# Shaping an antibody Fv against a Paenibacillus YdeI/OmpD-associated protein

The starting design is an antibody Fv with no reliable predicted placement on its target, the Paenibacillus protein annotated as bacteriocin-protection, YdeI or OmpD-associated. Every structure and verdict here comes from computation, with no affinity measured.

Target, possibly a single domain: MDYDSFKIDSVIEQRLQEERQVYENFLAFPVLYKRVRIDTIQSNKNQLEVFKSRLDKFIINTKENKMYGQWHDHGRLLDYQ

Starting design: VH: EVQLVESGGGLVQPGGSLRLSCAASGFLILLFSIHWVRQAPGKGLEWVGWIRAQDDKTDYADSVKGRFTISADTSKNTAYLQMNSLRAEDTAVYYCARRELSGLYWGQGTLVTVSS VL: DIQMTQSPSSLSASVGDRVTITCRASQDISIFFAWYQQKPGKAPKLLIYSATSLQSGVPSRFSGSGSGTDFTLTISSLQPEDFATYYCQQSSSTPFTFGQGTKVEIK

Computed backbone of the complex, before any changes:
Amino acid sequence: MDYDSFKIDSVIEQRLQEERQVYENFLAFPVLYKRVRIDTIQSNKNQLEVFKSRLDKFIINTKENKMYGQWHDHGRLLDYQ
Amino acid sequence: EVQLVESGGGLVQPGGSLRLSCAASGFLILLFSIHWVRQAPGKGLEWVGWIRAQDDKTDYADSVKGRFTISADTSKNTAYLQMNSLRAEDTAVYYCARRELSGLYWGQGTLVTVSS
Amino acid sequence: DIQMTQSPSSLSASVGDRVTITCRASQDISIFFAWYQQKPGKAPKLLIYSATSLQSGVPSRFSGSGSGTDFTLTISSLQPEDFATYYCQQSSSTPFTFGQGTKVEIK
């Protein structure tokens, strides 16, 4: 993966900024977690129902300041901080 | 191309009702929030309310609560502003807008005139 | 509700001038802030979002600065098409609120 090329889909970015609490919690999460979650959402943007469901889950958990799912990669992405 | 086109404005008597439409193209309203903002002639901008089409969450300015209702029909990619118990002070150009991060991307507006 | 206070309410300037408009929020709104330009008979146009980010298609002579409570729009070299009314807006919490506007007129 190109270490400087990760980009957030504009729909995801819009949703993250809709509520101040969500955005502030998102900014505080580990970079690796955010990249894993966002990639699983935006890799499915052509499957609208899957995209919406994953985005809604990410927003709800982010609002609650909770991380979920498997996101560790044995340190591979941590080297990009 | 992202567009928002308001329609349904016109002349209405005090106490009357009117429904405005906000037809969106170039994006899915299911994935965004839609806001209504109005501007009385020669005056500043006043936020009216919003809807999040994902879960139909809404909120309204105090000046319109109980009289105005915002809804969305995602199958038609259209949001609506139902205005009831209209008053002279509701006379304004009504804009719909999609939230663009911290700001708004606006339609062209539709004029509502509440007068005898 | 969060009050937004713009200054000045109006100003006169010449083509080529540097113009500065300020906006103050009654409480901290972080970067949940935008600037709009509005010409007579037209819808507002987004200039600056997230306090400092230039909207696509907006000329680079426009810039925004600030965070928290104090925000500034700067036009580095005023052009004939920039004579308009400018509004600030907070989106930190509902109801979204706007400044009263700043009318920029030709001198």

HC and LC mark the antibody's heavy and light chains, each numbered sequentially, and unmarked residues are the target's. Each variant is built on and compared with the baseline, the best design so far.

## HC arginine 99 to valine

Problem: What happens when this CDR-H3 position trades a long, charged side chain for a small, branched one?

Solution: The variant underperforms in silico. Neither version docks reliably, so no contact explains the difference.

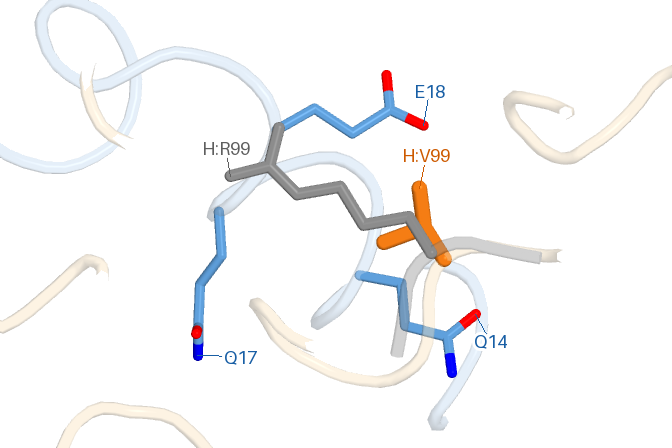
HC arginine 99 to valine near Gln14, Gln17 and Glu18, with the old side chain gray, the new one orange and target residues blue. These views use one predicted model apiece and draw its polar contacts as dashes; the text counts only contacts that most of the models share.

## LC isoleucine 29 to leucine and LC serine 50 to threonine

Problem: Do conservative changes in CDR-L1 and CDR-L2 matter?

Solution: The modelled interface rates about the same. LC Leu29 only grazes Arg20 and LC Thr50 brushes Gln17, apparently too lightly to count. The baseline stays.

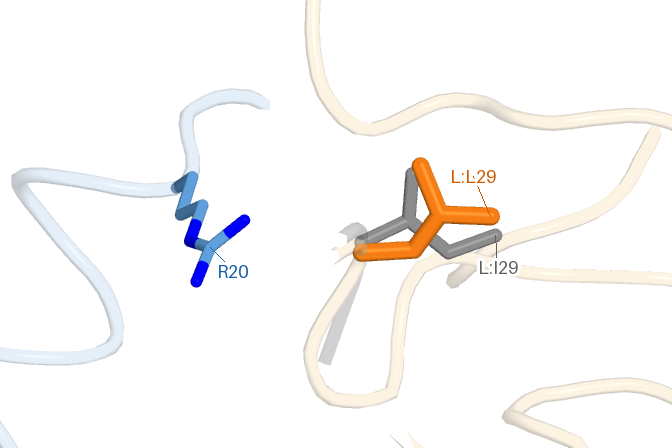
LC isoleucine 29 to leucine beside Arg20.

## HC arginine 99 to phenylalanine and LC serine 92 to aspartate

Problem: How does a ring in CDR-H3 fare alongside an acid in CDR-L3?

Solution: The pair is expected to hurt. Both changes make the antibody more negative, but without a dependable pose their effect cannot be traced.

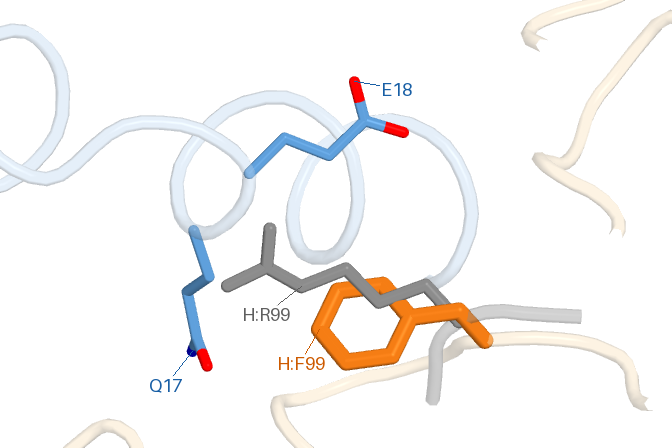
HC arginine 99 to phenylalanine near Gln17 and Glu18.

## HC glutamine 54 to glutamate, HC serine 102 to glutamine and LC phenylalanine 32 to glutamine

Problem: What do these polar side chains bring to CDR-H2, CDR-H3 and CDR-L1?

Solution: The modelled interface deteriorates. Each could form hydrogen bonds, but the placement remains too uncertain to identify partners.

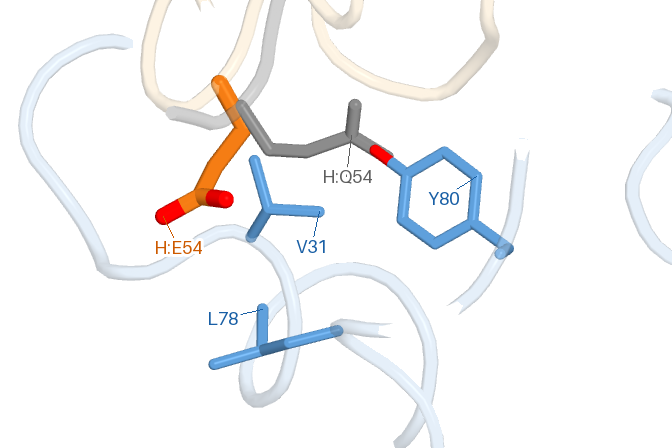
HC glutamine 54 to glutamate near Val31, Leu78 and Tyr80, with the old binder overlaid on the new pose.

## LC phenylalanine 32 to proline

Problem: How does CDR-L1 respond to proline?

Solution: This variant underperforms in silico. Proline removes an aromatic surface and constrains the backbone. Either could matter, though no trustworthy pose confirms it.

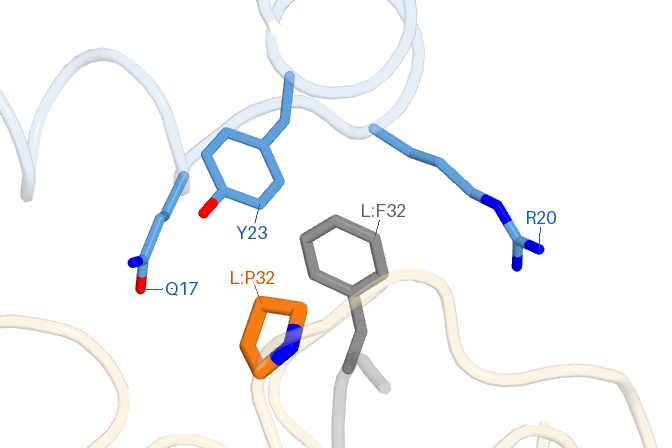
LC phenylalanine 32 to proline near Gln17, Arg20 and Tyr23.

## HC leucine 31 to phenylalanine, HC glycine 103 to alanine and LC phenylalanine 32 to tryptophan

Problem: What does extra bulk do in CDR-H1, CDR-H3 and CDR-L1?

Solution: Together the changes are expected to hurt. The Fv still has no settled position, and no single change can be blamed.

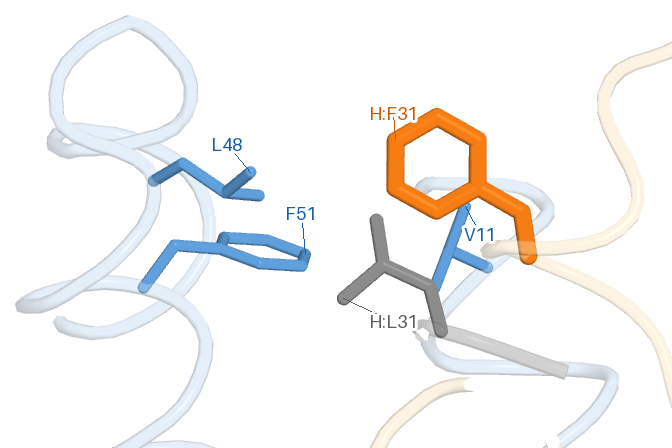
HC leucine 31 to phenylalanine near Val11, Leu48 and Phe51.

## HC leucine 28 to phenylalanine and LC phenylalanine 32 to tyrosine

Problem: What follows from adding a ring to CDR-H1 and a hydroxyl to CDR-L1?

Solution: The modelled interface deteriorates. Docking stays uncertain, leaving the cause open and the starting design as the baseline.

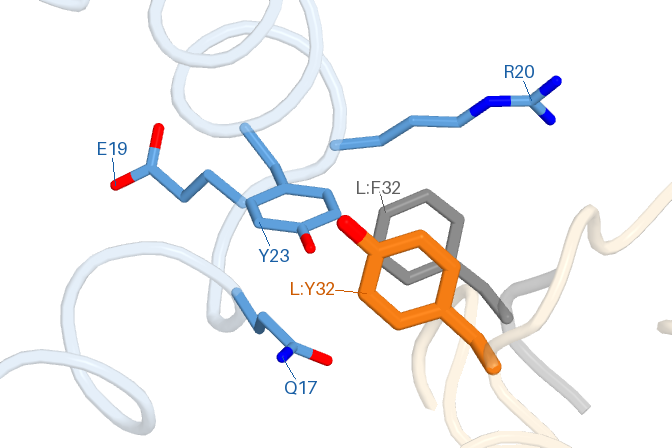
LC phenylalanine 32 to tyrosine near Gln17, Glu19, Arg20 and Tyr23.

## HC glutamate 100 to histidine

Problem: What happens when CDR-H3 exchanges an acid for a mostly neutral ring?

Solution: The variant outperforms in silico and becomes the baseline. A credible pose appears, with HC Leu31 against Val11, Leu48 and Phe51, and HC Arg99 against Gln14 and Glu18.

HC His100 itself only skims Gln14. The gain may therefore come from removing a negative charge near a helical stretch that carries Glu13 and Glu18.

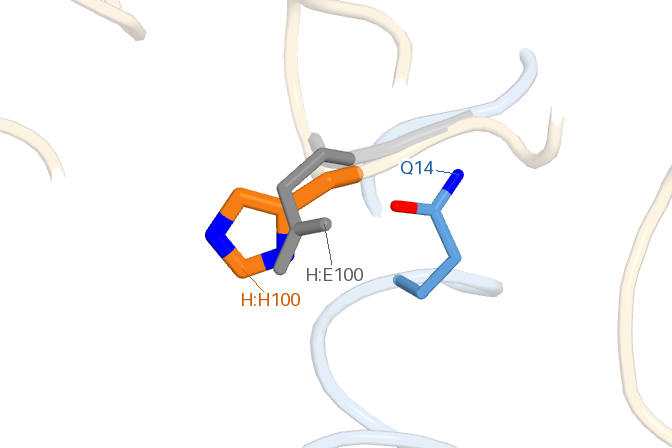
HC glutamate 100 to histidine beside Gln14.

## HC leucine 31 to isoleucine, HC arginine 99 to tyrosine and LC isoleucine 31 to threonine

Problem: How does this pose respond to changes in CDR-H1, CDR-H3 and CDR-L1?

Solution: The modelled interface deteriorates sharply, and the pose is no longer reliable. In the baseline, HC Leu31 covers a hydrophobic patch, HC Arg99 hydrogen-bonds to the backbone of Gln17 and Glu18, and LC Ile31 just reaches Tyr23. The HC changes disturb more contacts and seem the likelier causes, but neither is isolated.

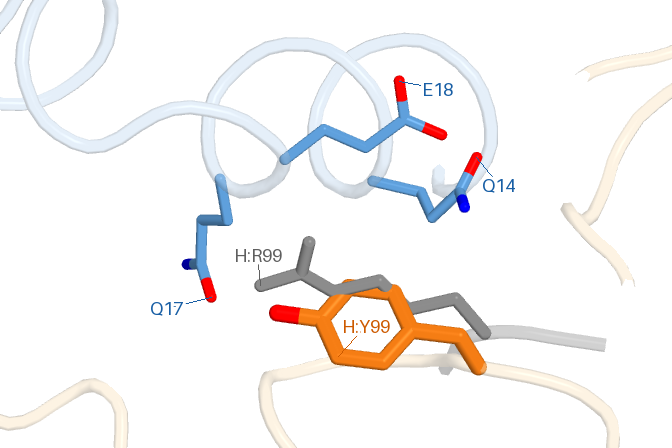
HC arginine 99 to tyrosine near Gln14, Gln17 and Glu18.

## HC leucine 31 to phenylalanine and HC glutamine 54 to phenylalanine

Problem: What do rings in both CDR-H1 and CDR-H2 contribute?

Solution: The variant holds level in silico, so the baseline stays. HC Phe31 touches the same residues as leucine, while HC Phe54 adds Phe51 and Leu55 to glutamine's contacts with Arg15 and Lys52.

Elsewhere, the hydrogen bond from HC Ser33 to Glu18 and the salt bridge from HC Arg52 to Glu19 disappear, as does a like-charge approach between HC Lys57 and Lys63. Gains and losses may cancel.

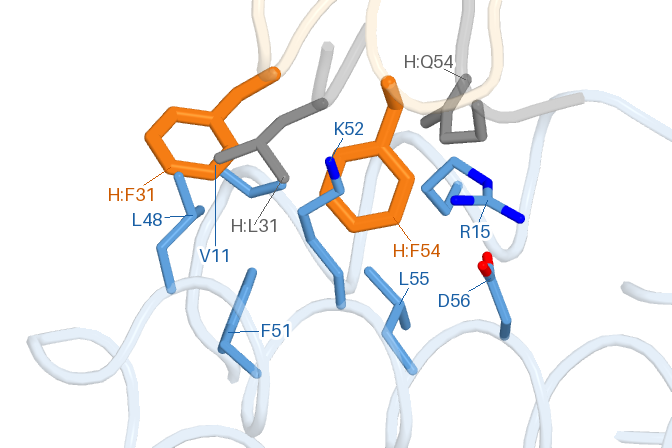
HC leucine 31 and glutamine 54, each to phenylalanine, among Val11, Arg15, Leu48, Phe51, Lys52, Leu55 and Asp56.

## HC glutamine 54 to tryptophan and LC phenylalanine 32 to tyrosine

Problem: How do rings that can donate hydrogen bonds fare in CDR-H2 and CDR-L1?

Solution: The pair is expected to help, and both changes are kept. HC Trp54 retains Arg15 and Lys52, reaches Phe51, Leu55 and Asp56, and hydrogen-bonds to Asp56, which phenylalanine's ring cannot do.

LC Tyr32 gives up Tyr23, keeps Gln17 and Arg20, and gains a hydrogen bond to the Gln17 backbone. LC Ser30 also meets Arg20. HC Ser33, HC Arg52 and HC Lys57 lose the same interactions as in the previous variant, so the new hydrogen bonds may tip the balance.

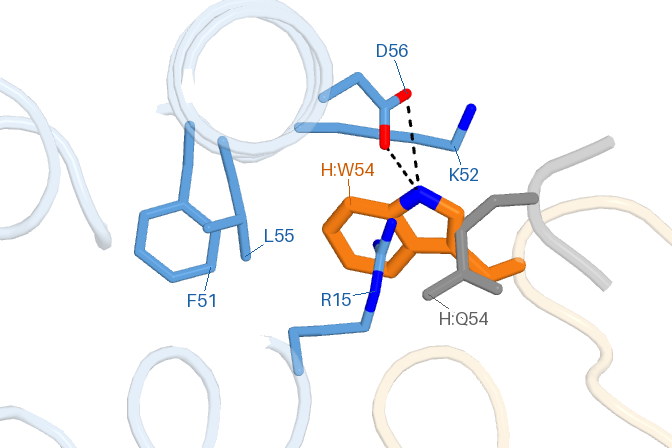
HC glutamine 54 to tryptophan among Arg15, Phe51, Lys52, Leu55 and Asp56.

## HC tryptophan 54 to methionine

Problem: How does a flexible hydrophobic chain compare with the ring in CDR-H2?

Solution: It underperforms badly in silico, and the Fv loses its dependable placement. Methionine lacks both the broad face and the donor for Asp56, which suggests that hydrophobicity alone is insufficient.

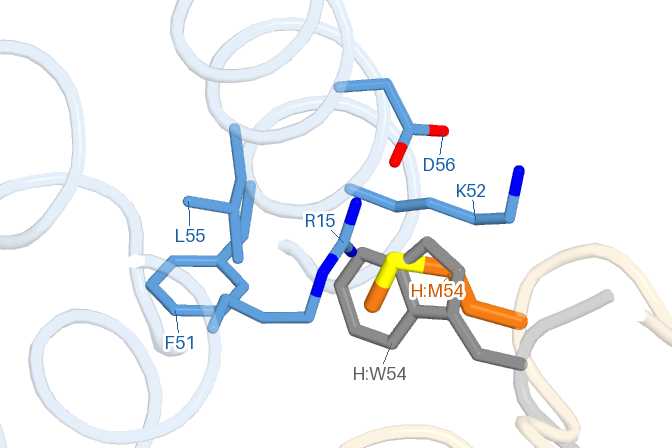
HC tryptophan 54 to methionine near Arg15, Phe51, Lys52, Leu55 and Asp56.

## HC tryptophan 54 to lysine

Problem: What about a positive charge at that position?

Solution: The modelled interface deteriorates severely, again with no settled pose. Lysine could in principle pair with Asp56, but it gives up the ring's packing and probably faces repulsion from Arg15 and Lys52. HC Trp54 stays.

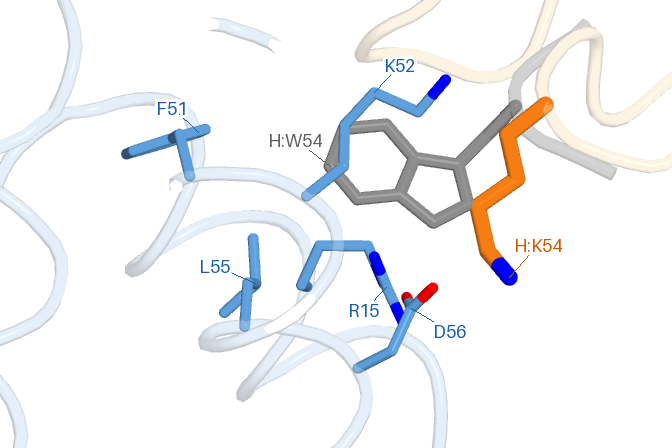
HC tryptophan 54 to lysine near Arg15, Phe51, Lys52, Leu55 and Asp56.

## HC arginine 99 to valine and LC tyrosine 32 to tryptophan

Problem: What comes of a smaller residue in CDR-H3 and a larger one in CDR-L1?

Solution: This variant outperforms in silico and becomes the baseline. HC Arg99 by now only rests against Gln14, a contact valine preserves. LC Trp32 keeps the backbone hydrogen bond to Gln17 and the packing on Gln17 and Arg20, and recovers Tyr23.

The wider ring is a plausible contributor, though the changes are not separated. Both appear in earlier variants that underperform, so context seems to matter.

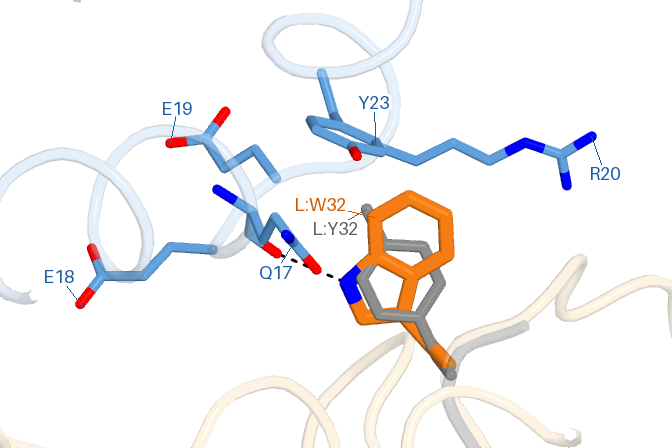
LC tyrosine 32 to tryptophan among Gln17, Glu18, Glu19, Arg20 and Tyr23.

## HC leucine 30 to glutamate, HC aspartate 55 to glutamate and LC serine 53 to threonine

Problem: What do glutamates in CDR-H1 and CDR-H2 do alongside a threonine in CDR-L2?

Solution: The modelled interface improves, and all three changes carry forward. HC Glu30 trades leucine's packing on Leu48 for a salt bridge with Lys52, although it lies near Glu49. HC Glu55 approaches the like-charged Glu19, where aspartate has no steady contact. LC position 53 has no lasting partner either way.

HC Leu28 now meets Leu48, and HC Leu31 gains packing there and a backbone hydrogen bond to Arg15. HC Arg52 escapes Arg15's like charge, while HC Phe32 leaves Ser10 and HC Trp54 leaves Phe51. The salt bridge and this resettling may outweigh the new repulsions.

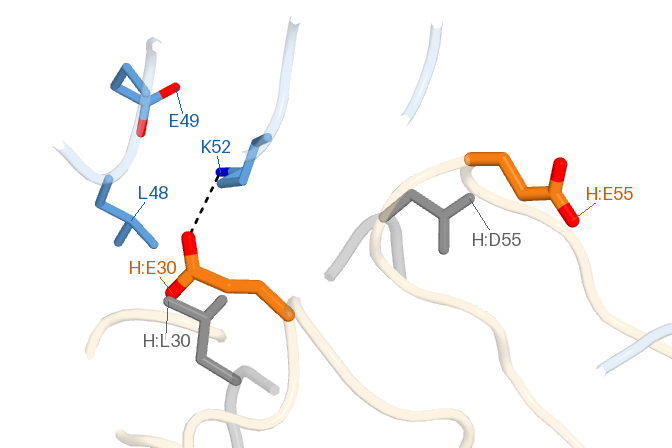
HC leucine 30 and aspartate 55, each to glutamate, with Leu48, Glu49 and Lys52.

## HC leucine 31 to phenylalanine, HC tryptophan 54 to phenylalanine and HC valine 99 to arginine

Problem: How does this combination, spanning all three HC loops, compare?

Solution: It is expected to hurt substantially, so the baseline stands. HC Phe31 keeps Val11 and Leu48 and gains Phe51, but loses Lys52 and the backbone bond to Arg15. HC Phe54 lies on Arg15 and Glu18, as tryptophan now does. HC Arg99 adds a salt bridge and a hydrogen bond to Glu18, the latter to its backbone, and LC Ser92 bonds to Arg20.

However, HC Leu28 leaves Leu48, and HC Glu30 parts from both Lys52 and Glu49. Disruption of CDR-H1 may be responsible, though the contacts do not fully explain so large a drop.

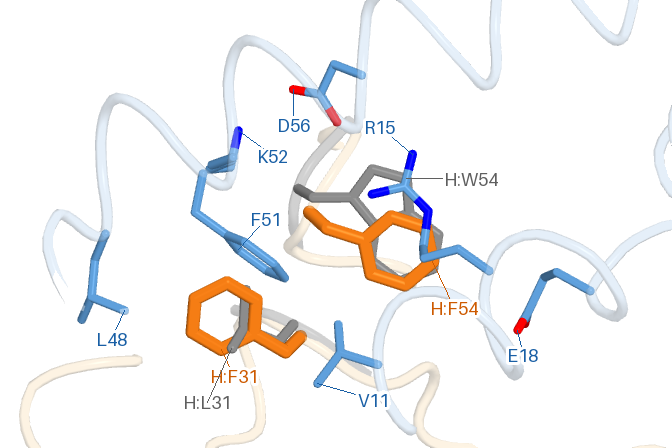
HC leucine 31 and tryptophan 54, each to phenylalanine, among Val11, Arg15, Glu18, Leu48, Phe51, Lys52 and Asp56.

## The resulting design

The best design carries HC Glu30, HC Trp54, HC Glu55, HC Val99, HC His100, LC Trp32 and LC Thr53. It far outperforms the start in silico, with a confidently predicted interface.

Its sequence: VH: EVQLVESGGGLVQPGGSLRLSCAASGFLIELFSIHWVRQAPGKGLEWVGWIRAWEDKTDYADSVKGRFTISADTSKNTAYLQMNSLRAEDTAVYYCARVHLSGLYWGQGTLVTVSS VL: DIQMTQSPSSLSASVGDRVTITCRASQDISIWFAWYQQKPGKAPKLLIYSATTLQSGVPSRFSGSGSGTDFTLTISSLQPEDFATYYCQQSSSTPFTFGQGTKVEIK

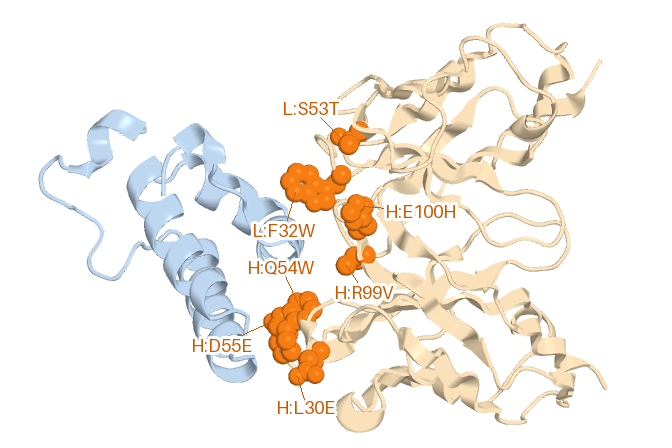
The whole final complex, with the target pale blue, the binder pale orange and side chains that differ from the start as orange spheres.

## What this target wants

The predictions favor a binder that covers the mostly helical stretch from Val11 to Tyr23 and reaches Leu48 and Lys52. Hydrophobic side chains carry much of the contact: HC Leu28 on Leu48, HC Leu31 on Val11 and Leu48, HC Phe32 on Val11 and Gln14, and HC Leu101 along Glu13, Gln14 and Gln17. A compact HC Val99 suffices beside Gln14.

They also favor large rings that can donate a hydrogen bond. HC Trp54 ends up against Arg15 and Glu18, while LC Trp32 packs on Arg20 and Tyr23 and bonds to the Gln17 backbone. Complementary charges complete the modelled site: HC Glu30 with Lys52, LC Asp28 with Arg20, and HC Arg52 with Glu18 and Glu19, supported by HC Ser33 bonding to Glu18.

The predictions argue against glutamate at HC position 100, methionine or lysine at HC position 54 and, more tentatively, proline at LC position 32. They also caution against gaining new bonds at the cost of CDR-H1's hold on Arg15, Leu48 and Lys52.